# Nanobody substitutions at the JRKL interface

The target is human Jerky protein homolog-like (JRKL).

Target sequence: LQPEQIYNADETGLFWKCLPSRISVIKGKCTVPGHKSIEERVTIMCCANATGLHKLKLCVVGKAKKPRSFKSTDTLNLPVSYFSQKGAWMDLSIFRQWFDKIFVPQVREYLRSKGLQEKAVLLLDNSPTHPNENVLRSDDGQIFAKYLPPNVASLIQPSDQGVIATMKRNYRAGLLQNNLEEGNDLKSFWKKLTLLDALYEIAMAWNLVKPVTISRAW

Starting nanobody, numbered sequentially rather than by an antibody scheme: EVQLVESGGGLVQPGRSLTLSCAASGSIFSSYYMGWYRQAPGKQRELVAAISGGYTLYADSVKGRFTISRDNAKNSIYLQMNSLRPEDTALYYCARLEWGSTTFDYWGQGTQVTVSS

The predicted pose of the binder on its target:
Amino acid sequence: LQPEQIYNADETGLFWKCLPSRISVIKGKCTVPGHKSIEERVTIMCCANATGLHKLKLCVVGKAKKPRSFKSTDTLNLPVSYFSQKGAWMDLSIFRQWFDKIFVPQVREYLRSKGLQEKAVLLLDNSPTHPNENVLRSDDGQIFAKYLPPNVASLIQPSDQGVIATMKRNYRAGLLQNNLEEGNDLKSFWKKLTLLDALYEIAMAWNLVKPVTISRAW
Amino acid sequence: EVQLVESGGGLVQPGRSLTLSCAASGSIFSSYYMGWYRQAPGKQRELVAAISGGYTLYADSVKGRFTISRDNAKNSIYLQMNSLRPEDTALYYCARLEWGSTTFDYWGQGTQVTVSS
């Protein structure tokens, strides 16, 4: 397999209404005055190939069931793949849906556009939120997942540390830039932030992650 | 209230170029998420390109061929479409998401782009 045919995915939590990272020193605590945190955290899964030239849409799992506004956008493609789950955690059902309905088709389209065989492997850590390998393969078996051994996953999981940190930095920088353009004070700006704003901003932040940043993390 | 009016669509041969324009009747400033979406017959409406502040976003199928731009002085965004392919055939919509909105609040009527020999 060529590097374009080798993919990795990993997950991170995002407190999308939190102020910049200096506040996160207070151990997971996000102090947004007057804010209820019902949809404050989401789970984000990043997926890209080893060259970084193919970054899939982020997969975002939030607590809100597909809200009526999201439901009314059935004819509208969001900049992320959004799923709902009671605790805003990735689970076996969502991961399987993402693999079958999003990962496989997008990988085939990319590889076809590059003149490569539609054959790929998705390297994952062995997490309870990931289904059995046997169910994570395409109909023709050419696109499939493979779990890394637990003691090796943290050493070779390229999306886990530098890539995710870069994306989150881009997300926060983009929010601050928007605040400056609006002229709002910082507190008012964060109060207005909606989930839909956050979904667009994190998608743009992911788009800013350069291929070289991803390829170096391998 | 904002009205969005798309223009520039038409029938073109594969490999040719078109420029779509979207004029707004209200404020469309750099803090808004503005974008182009398209819908082919029988398909979902999909994001083509979006712009906000200094950031842009493109669908994979159009990267390197399409360019979104904004002219705040004219309250307009543009989509330069180069190297058009038959699969780019769709009704193209301009849309605005105002910061702090929970839904897409403004859409244009759409402009048809048809790519065929």

All structures here are computed models, and all effects on binding are predicted from them rather than measured.

## 1. Ser30→Arg, Glu98→Arg, Phe104→Leu

The mutant combining Ser30→Arg in CDR1 with Glu98→Arg and Phe104→Leu in CDR3 ranks lower than the starting design, which remains the parent sequence. Ser30 hydrogen-bonds to target Glu181, whereas Arg30 only grazes target Glu182. Phe104 lies against target Leu196 and Tyr200, and the smaller leucine leaves both for target Leu76. Position 98 hardly reaches target Asp197 with either charge. The lost hydrogen bond and aromatic packing are plausible costs, but their effects cannot be separated.

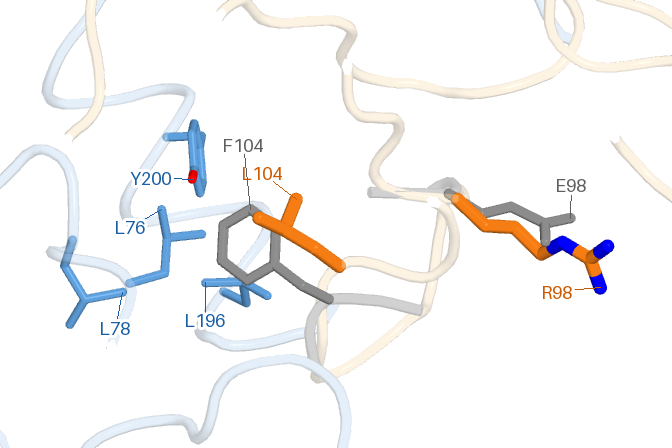
Phe104→Leu and Glu98→Arg with target Leu76, Leu78, Leu196 and Tyr200, showing old side chains in gray, new ones in orange and target residues in blue. Throughout, dashed lines are the polar contacts of just the one model drawn; the text follows the consensus of the predictions, so the two can differ.

## 2. Tyr33→Lys, Ser52→Gly, Trp99→Arg

With Tyr33→Lys, Ser52→Gly and Trp99→Arg, one in each CDR, predicted affinity falls sharply, and the parent sequence is kept. The mutant cannot be placed reliably on the target, so only the old contacts offer clues. Tyr33 hydrogen-bonds to target Asn178 and Glu201 while its ring meets Asp197, Tyr200 and Met204. Ser52 also touches target Met204, and Trp99 covers a largely hydrophobic target patch that includes Leu175, Phe189 and Leu193. Exchanging two well-packed aromatics for flexible, charged side chains probably removes much of the interface's core.

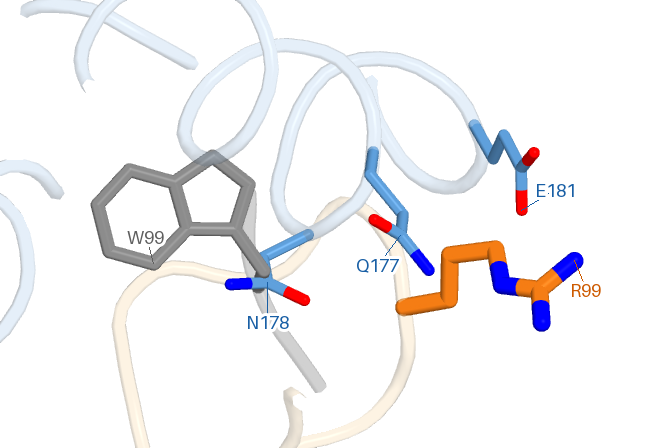
Trp99→Arg near target Gln177, Asn178 and Glu181, with the old binder overlaid on the new pose.

## 3. Tyr55→Ser, Thr102→Tyr, Thr103→Tyr

Tyr55→Ser in CDR2, together with Thr102→Tyr and Thr103→Tyr in CDR3, ranks slightly higher and becomes the parent sequence. Both threonines only skim the target. In their place, Tyr102 rests on target Thr194 and Tyr103 reaches the target loop at Arg68, Phe70 and Lys71. Ser55 still touches target Met204 but gives up the tyrosine's contact with Leu208 and its hydrogen bonds to the target backbone at Asn170 and Gly174. The added CDR3 packing may narrowly outweigh those losses.

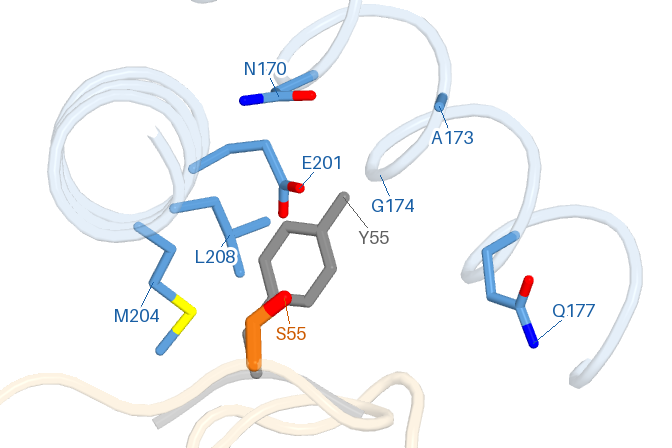
Tyr55→Ser beside target Asn170, Gly174, Met204 and Leu208.

## 4. Phe104→Tyr

On its own, Phe104→Tyr is predicted to bind worse, so the parent sequence stands. The new hydroxyl hydrogen-bonds to target Tyr200 and the ring meets target Leu76, but the backbone hydrogen bond with target Ser69 disappears. CDR1 changes too: Tyr32 gains contacts, while Ser30 and Ser31 lose their bonds to target Glu181 and Glu182. In this background, the new bond seems not to repay the rearrangement that accompanies it.

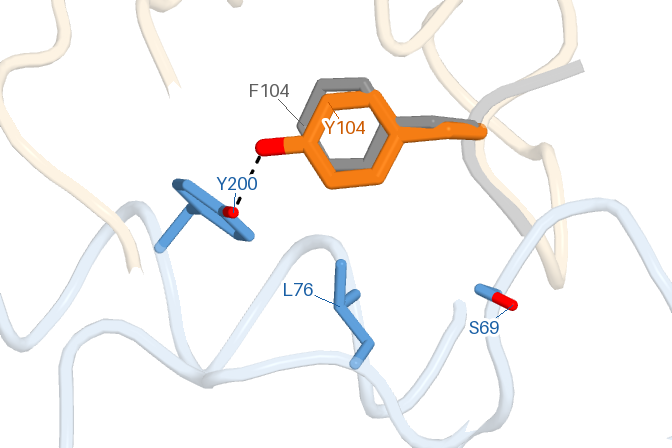
Phe104→Tyr with target Ser69, Leu76 and Tyr200.

## 5. Glu98→Thr, Tyr102→Arg, Phe104→Tyr

Predicted affinity decreases with Glu98→Thr, Tyr102→Arg and Phe104→Tyr, and the mutant is set aside. Arg102 loses the tyrosine's packing against target Thr194. Tyr104 touches target Ser69 but lacks both the backbone bond to it and the contact with target Tyr200. Binder Arg45 and Tyr103 also come away from target Phe70, while position 98 stays peripheral. A looser hold on this target loop is a likely cause.

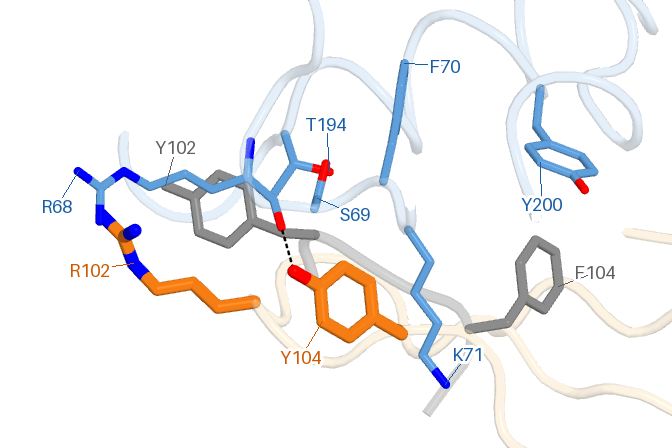
Phe104→Tyr and Tyr102→Arg with target Arg68 to Lys71, Thr194 and Tyr200.

## 6. Ser52→Ile

The single CDR2 substitution Ser52→Ile ranks worse than the parent sequence and is dropped. Isoleucine keeps the contact with target Met204 and adds one with target Asn178. However, binder Tyr33 and Ser31 lose their packing against those same residues, respectively, and Ser30 loses its bond to target Glu181. The branched side chain appears to crowd its neighbours, taking over surface they already cover.

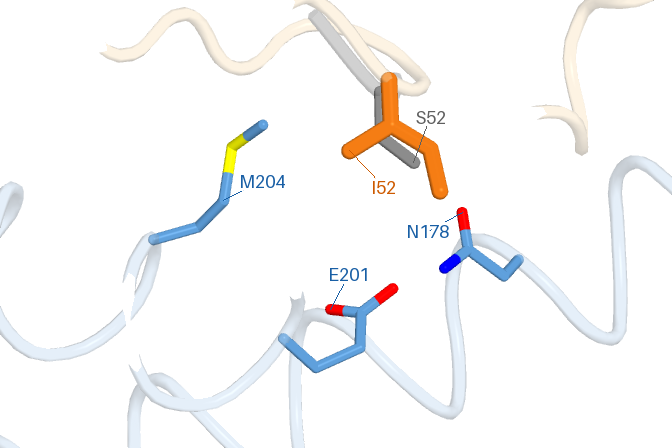
Ser52→Ile among target Asn178, Glu201 and Met204.

## 7. Ser27→Phe, Ile28→Thr, Tyr102→Asp

Ser27→Phe, Ile28→Thr and Tyr102→Asp together rank slightly lower, leaving the parent sequence unchanged. CDR1 positions 27 and 28 make no lasting contact with the target before or after. Asp102 only brushes target Thr194, where the tyrosine ring sits closely. Binder Ser30 and Ser31 lose their hydrogen bonds to target Glu181 and Glu182, so an indirect change in the shape of CDR1 may contribute.

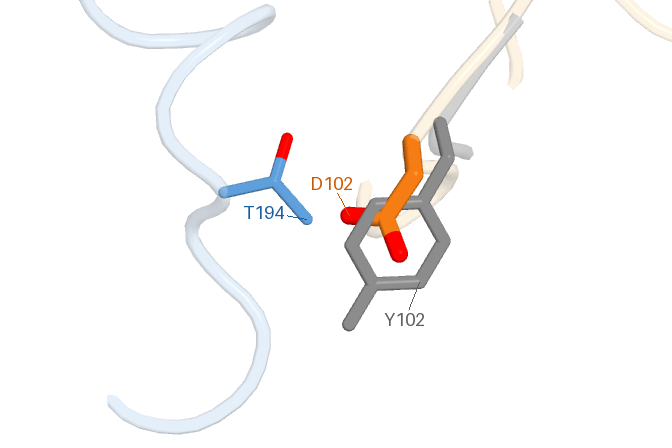
Tyr102→Asp next to target Thr194.

## 8. Ser55→Arg, Trp99→Phe

With Ser55→Arg and Trp99→Phe, predicted affinity rises substantially, and both enter the parent sequence. Where Ser55 touches only target Met204, Arg55 stretches across target Gly174, Met204 and Leu208, hydrogen-bonds to Asn178 and forms a salt bridge with Glu201. Arginine suits this mixed surface, offering a nonpolar stem to the hydrophobic residues and a positive tip to the acid.

Phe99 retains target Phe189, Lys192, Leu193 and Asp197 but no longer reaches Leu175 or Asn178. The contacts suggest a large role for the arginine, although this mutant does not isolate it.

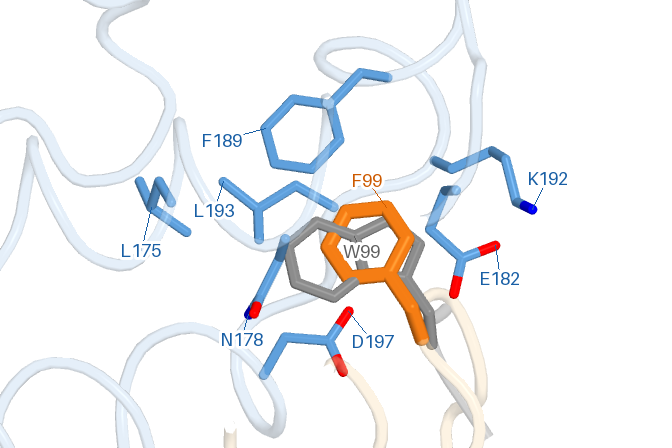
Trp99→Phe with target Leu175, Asn178, Phe189, Lys192, Leu193 and Asp197.

## 9. Ser31→Asn, Tyr32→His, Phe99→Trp

The mutant carrying Ser31→Asn, Tyr32→His and Phe99→Trp ranks about level with the parent sequence and is not adopted. Asn31 reproduces the serine's contacts, and position 32 has little contact to lose. Trp99 again reaches target Leu175 and Asn178, while binder Arg55 loses its hydrogen bond to Asn178, hinting that the two compete for space. Either aromatic seems acceptable at 99, which supports Arg55 as the main source of the previous gain.

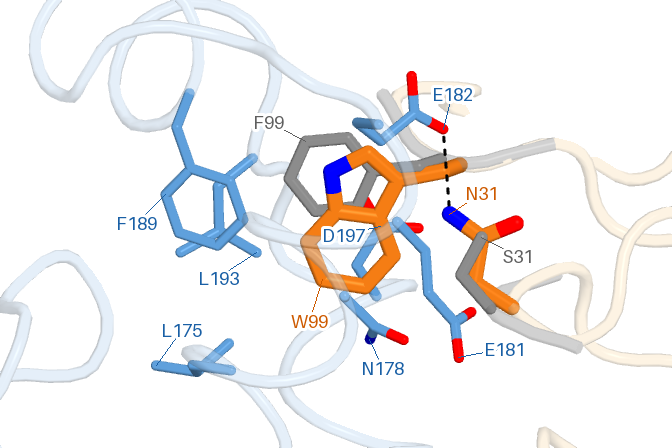
Phe99→Trp and Ser31→Asn with target Leu175, Asn178, Glu181, Glu182 and Phe189.

## 10. Leu57→Tyr, Tyr102→Asp, Phe104→Tyr

Leu57→Tyr, Tyr102→Asp and Phe104→Tyr leave predicted affinity essentially unchanged, and the parent sequence is retained. Asp102 bonds through its backbone to target Ser69. Tyr104 keeps its own backbone bond there and adds a hydrogen bond to target Tyr200. In CDR2, Tyr57 holds target Pro79 and Ala203 but loses Met204. Binder Ser31 also loses its bonds to target Glu181 and Glu182, so gains in CDR3 may be cancelled elsewhere.

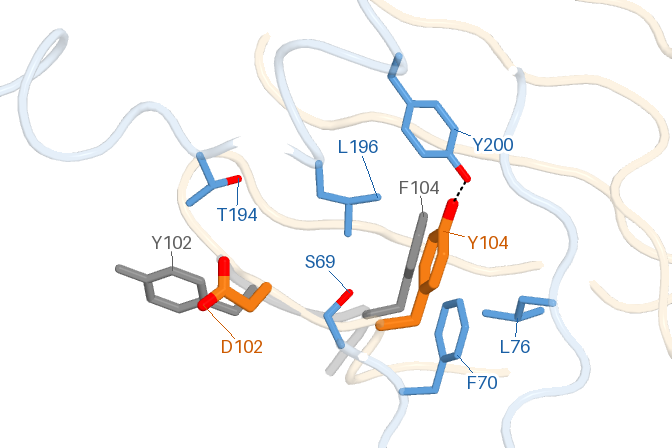
Phe104→Tyr and Tyr102→Asp with target Ser69, Phe70, Leu76, Thr194 and Tyr200.

## 11. Leu57→Tyr, Tyr103→Thr, Phe104→Tyr

A mutant with Leu57→Tyr, Tyr103→Thr and Phe104→Tyr is predicted to bind about as well as the parent sequence, which stays in place. Thr103 trades ring packing against target Phe70 and Lys71 for a hydrogen bond to Ser72. Tyr104 bonds to target Tyr200 and the Asn77 backbone but releases Ser69. Tyr57 again sits on target Pro79 and Ala203, and binder Tyr33 loses its bond to target Asn178. These exchanges appear to balance.

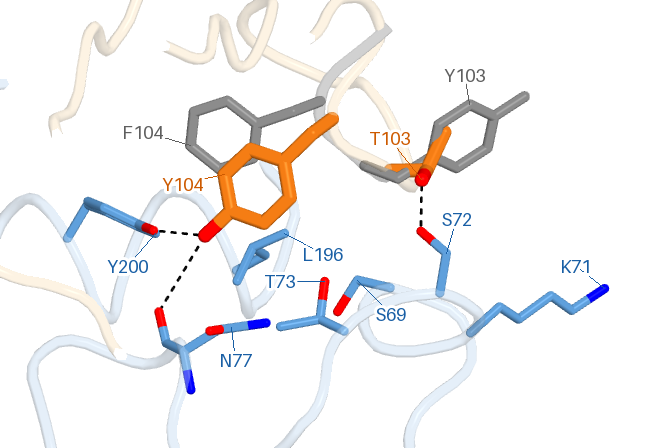
Phe104→Tyr and Tyr103→Thr with target Ser69, Lys71, Ser72, Asn77 and Tyr200.

## 12. Tyr32→Asn, Ser101→Arg, Tyr102→Asp, Phe104→Tyr

Combining Tyr32→Asn, Ser101→Arg, Tyr102→Asp and Phe104→Tyr gives a mutant that ranks slightly better, and all four pass into the parent sequence. Arg101 preserves the backbone hydrogen bond to target Thr194, and Tyr104 bonds to target Tyr200. Asn32 has no stable contact and Asp102 only glancing ones. Elsewhere, binder Tyr33 settles against target Glu201 and framework Asp60 bonds to target His54, while Tyr103 leaves target Phe70 and Lys71. The contacts do not single out a cause for the small gain.

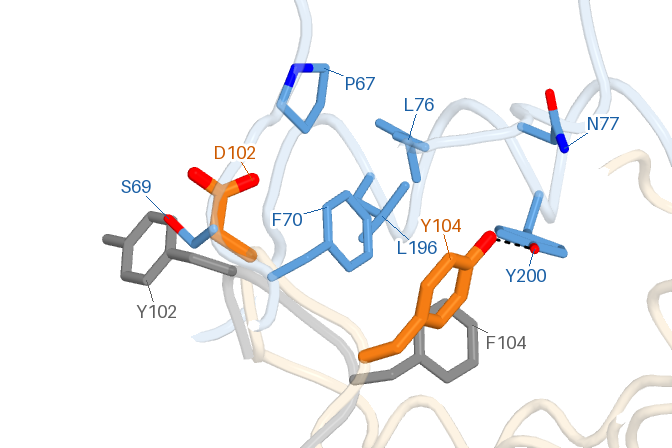
Phe104→Tyr and Tyr102→Asp with target Pro67, Ser69, Leu196 and Tyr200.

## 13. Leu57→Tyr

With Leu57→Tyr alone, predicted affinity increases slightly, and the substitution is carried forward. Its own contacts do not explain this: tyrosine keeps target Pro79 but loses Ala203, Met204 and Asn207. The benefit may be indirect, since binder Leu47 now meets target Tyr200, Tyr103 returns to target Lys71, and Tyr104 recovers the backbone bond with target Ser69.

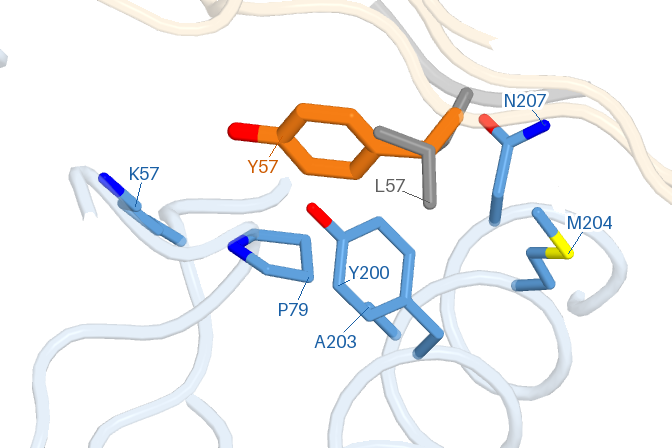
Leu57→Tyr with target Pro79, Tyr200, Ala203, Met204 and Asn207.

## 14. Arg55→Tyr, Phe99→Leu, Gly100→Tyr

Arg55→Tyr, Phe99→Leu and Gly100→Tyr together rank far lower, and the parent sequence is kept. No dependable bound arrangement emerges for this mutant. It removes the salt bridge to target Glu201 and the aromatic ring against target Phe189 and Leu193. It also adds bulk at Gly100, whose backbone bonds to target Asp197. The starting design accommodates Tyr55, so the CDR3 substitutions probably share responsibility, though neither is tested alone.

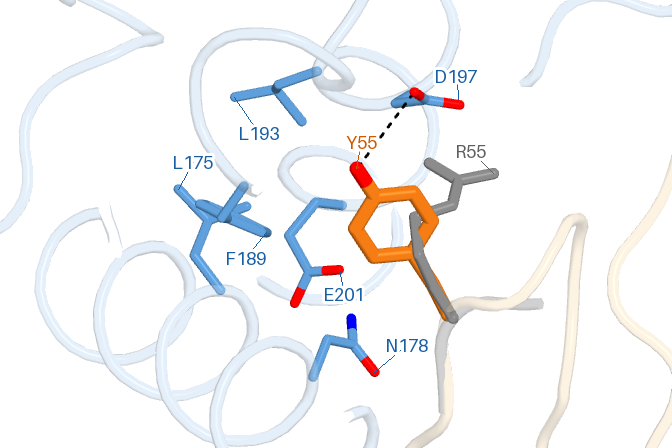
Arg55→Tyr with target Leu175, Asn178, Phe189, Leu193, Asp197 and Glu201, the old binder being overlaid on the new pose.

## The final design

The best design overall is mutant 13: EVQLVESGGGLVQPGRSLTLSCAASGSIFSSNYMGWYRQAPGKQRELVAAISGGRTYYADSVKGRFTISRDNAKNSIYLQMNSLRPEDTALYYCARLEFGRDYYDYWGQGTQVTVSS

It is predicted to bind far better than the starting nanobody, and its interface is modelled with confidence. Relative to the start, it carries Tyr32→Asn, Tyr55→Arg, Leu57→Tyr, Trp99→Phe, Ser101→Arg, Thr102→Asp, Thr103→Tyr and Phe104→Tyr.

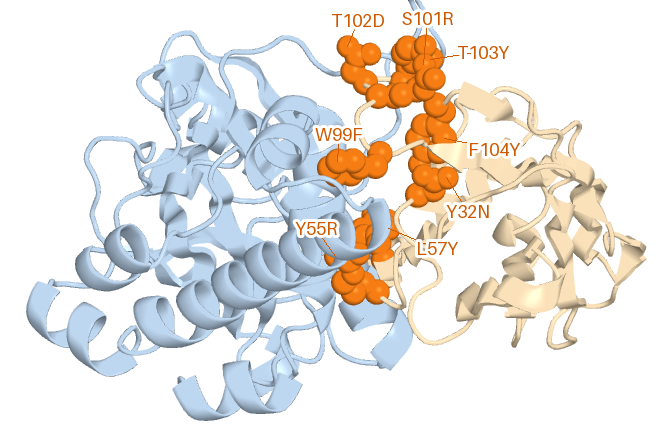
The final complex, with the target in pale blue, the binder in pale orange and side chains that differ from the start as orange spheres.

## What the predictions favor against JRKL

The predictions favor a binder that matches the mixed acidic and hydrophobic surface of the target's helices. Binder positions 33, 55 and 99 appear to carry this interface. Tyrosine at 33 and arginine at 55 both combine packing against target Met204 with polar bonds to target Asn178 and Glu201. At 99, an aromatic ring, either phenylalanine or tryptophan, covers target Phe189 and Leu193.

Around this core, the models favor small polar residues at 30 and 31 facing target Glu181 and Glu182, serine at 52, and backbone bonds from Gly100 and position 101 to target Asp197 and Thr194. An aromatic at 104 links target Tyr200 to the Ser69 loop. The value of tyrosine there seems to depend on the surrounding sequence, as may the small benefit of tyrosine at 57. Positions 32 and 101 to 103 accept quite different side chains.

The predictions argue against branched bulk at 52 and, less certainly because the substitutions come in groups, against non-aromatic residues at 33, 99 or 104 and a large side chain at 100. A new contact is best judged across the whole interface, since local gains often coincide with lost hydrogen bonds in CDR1.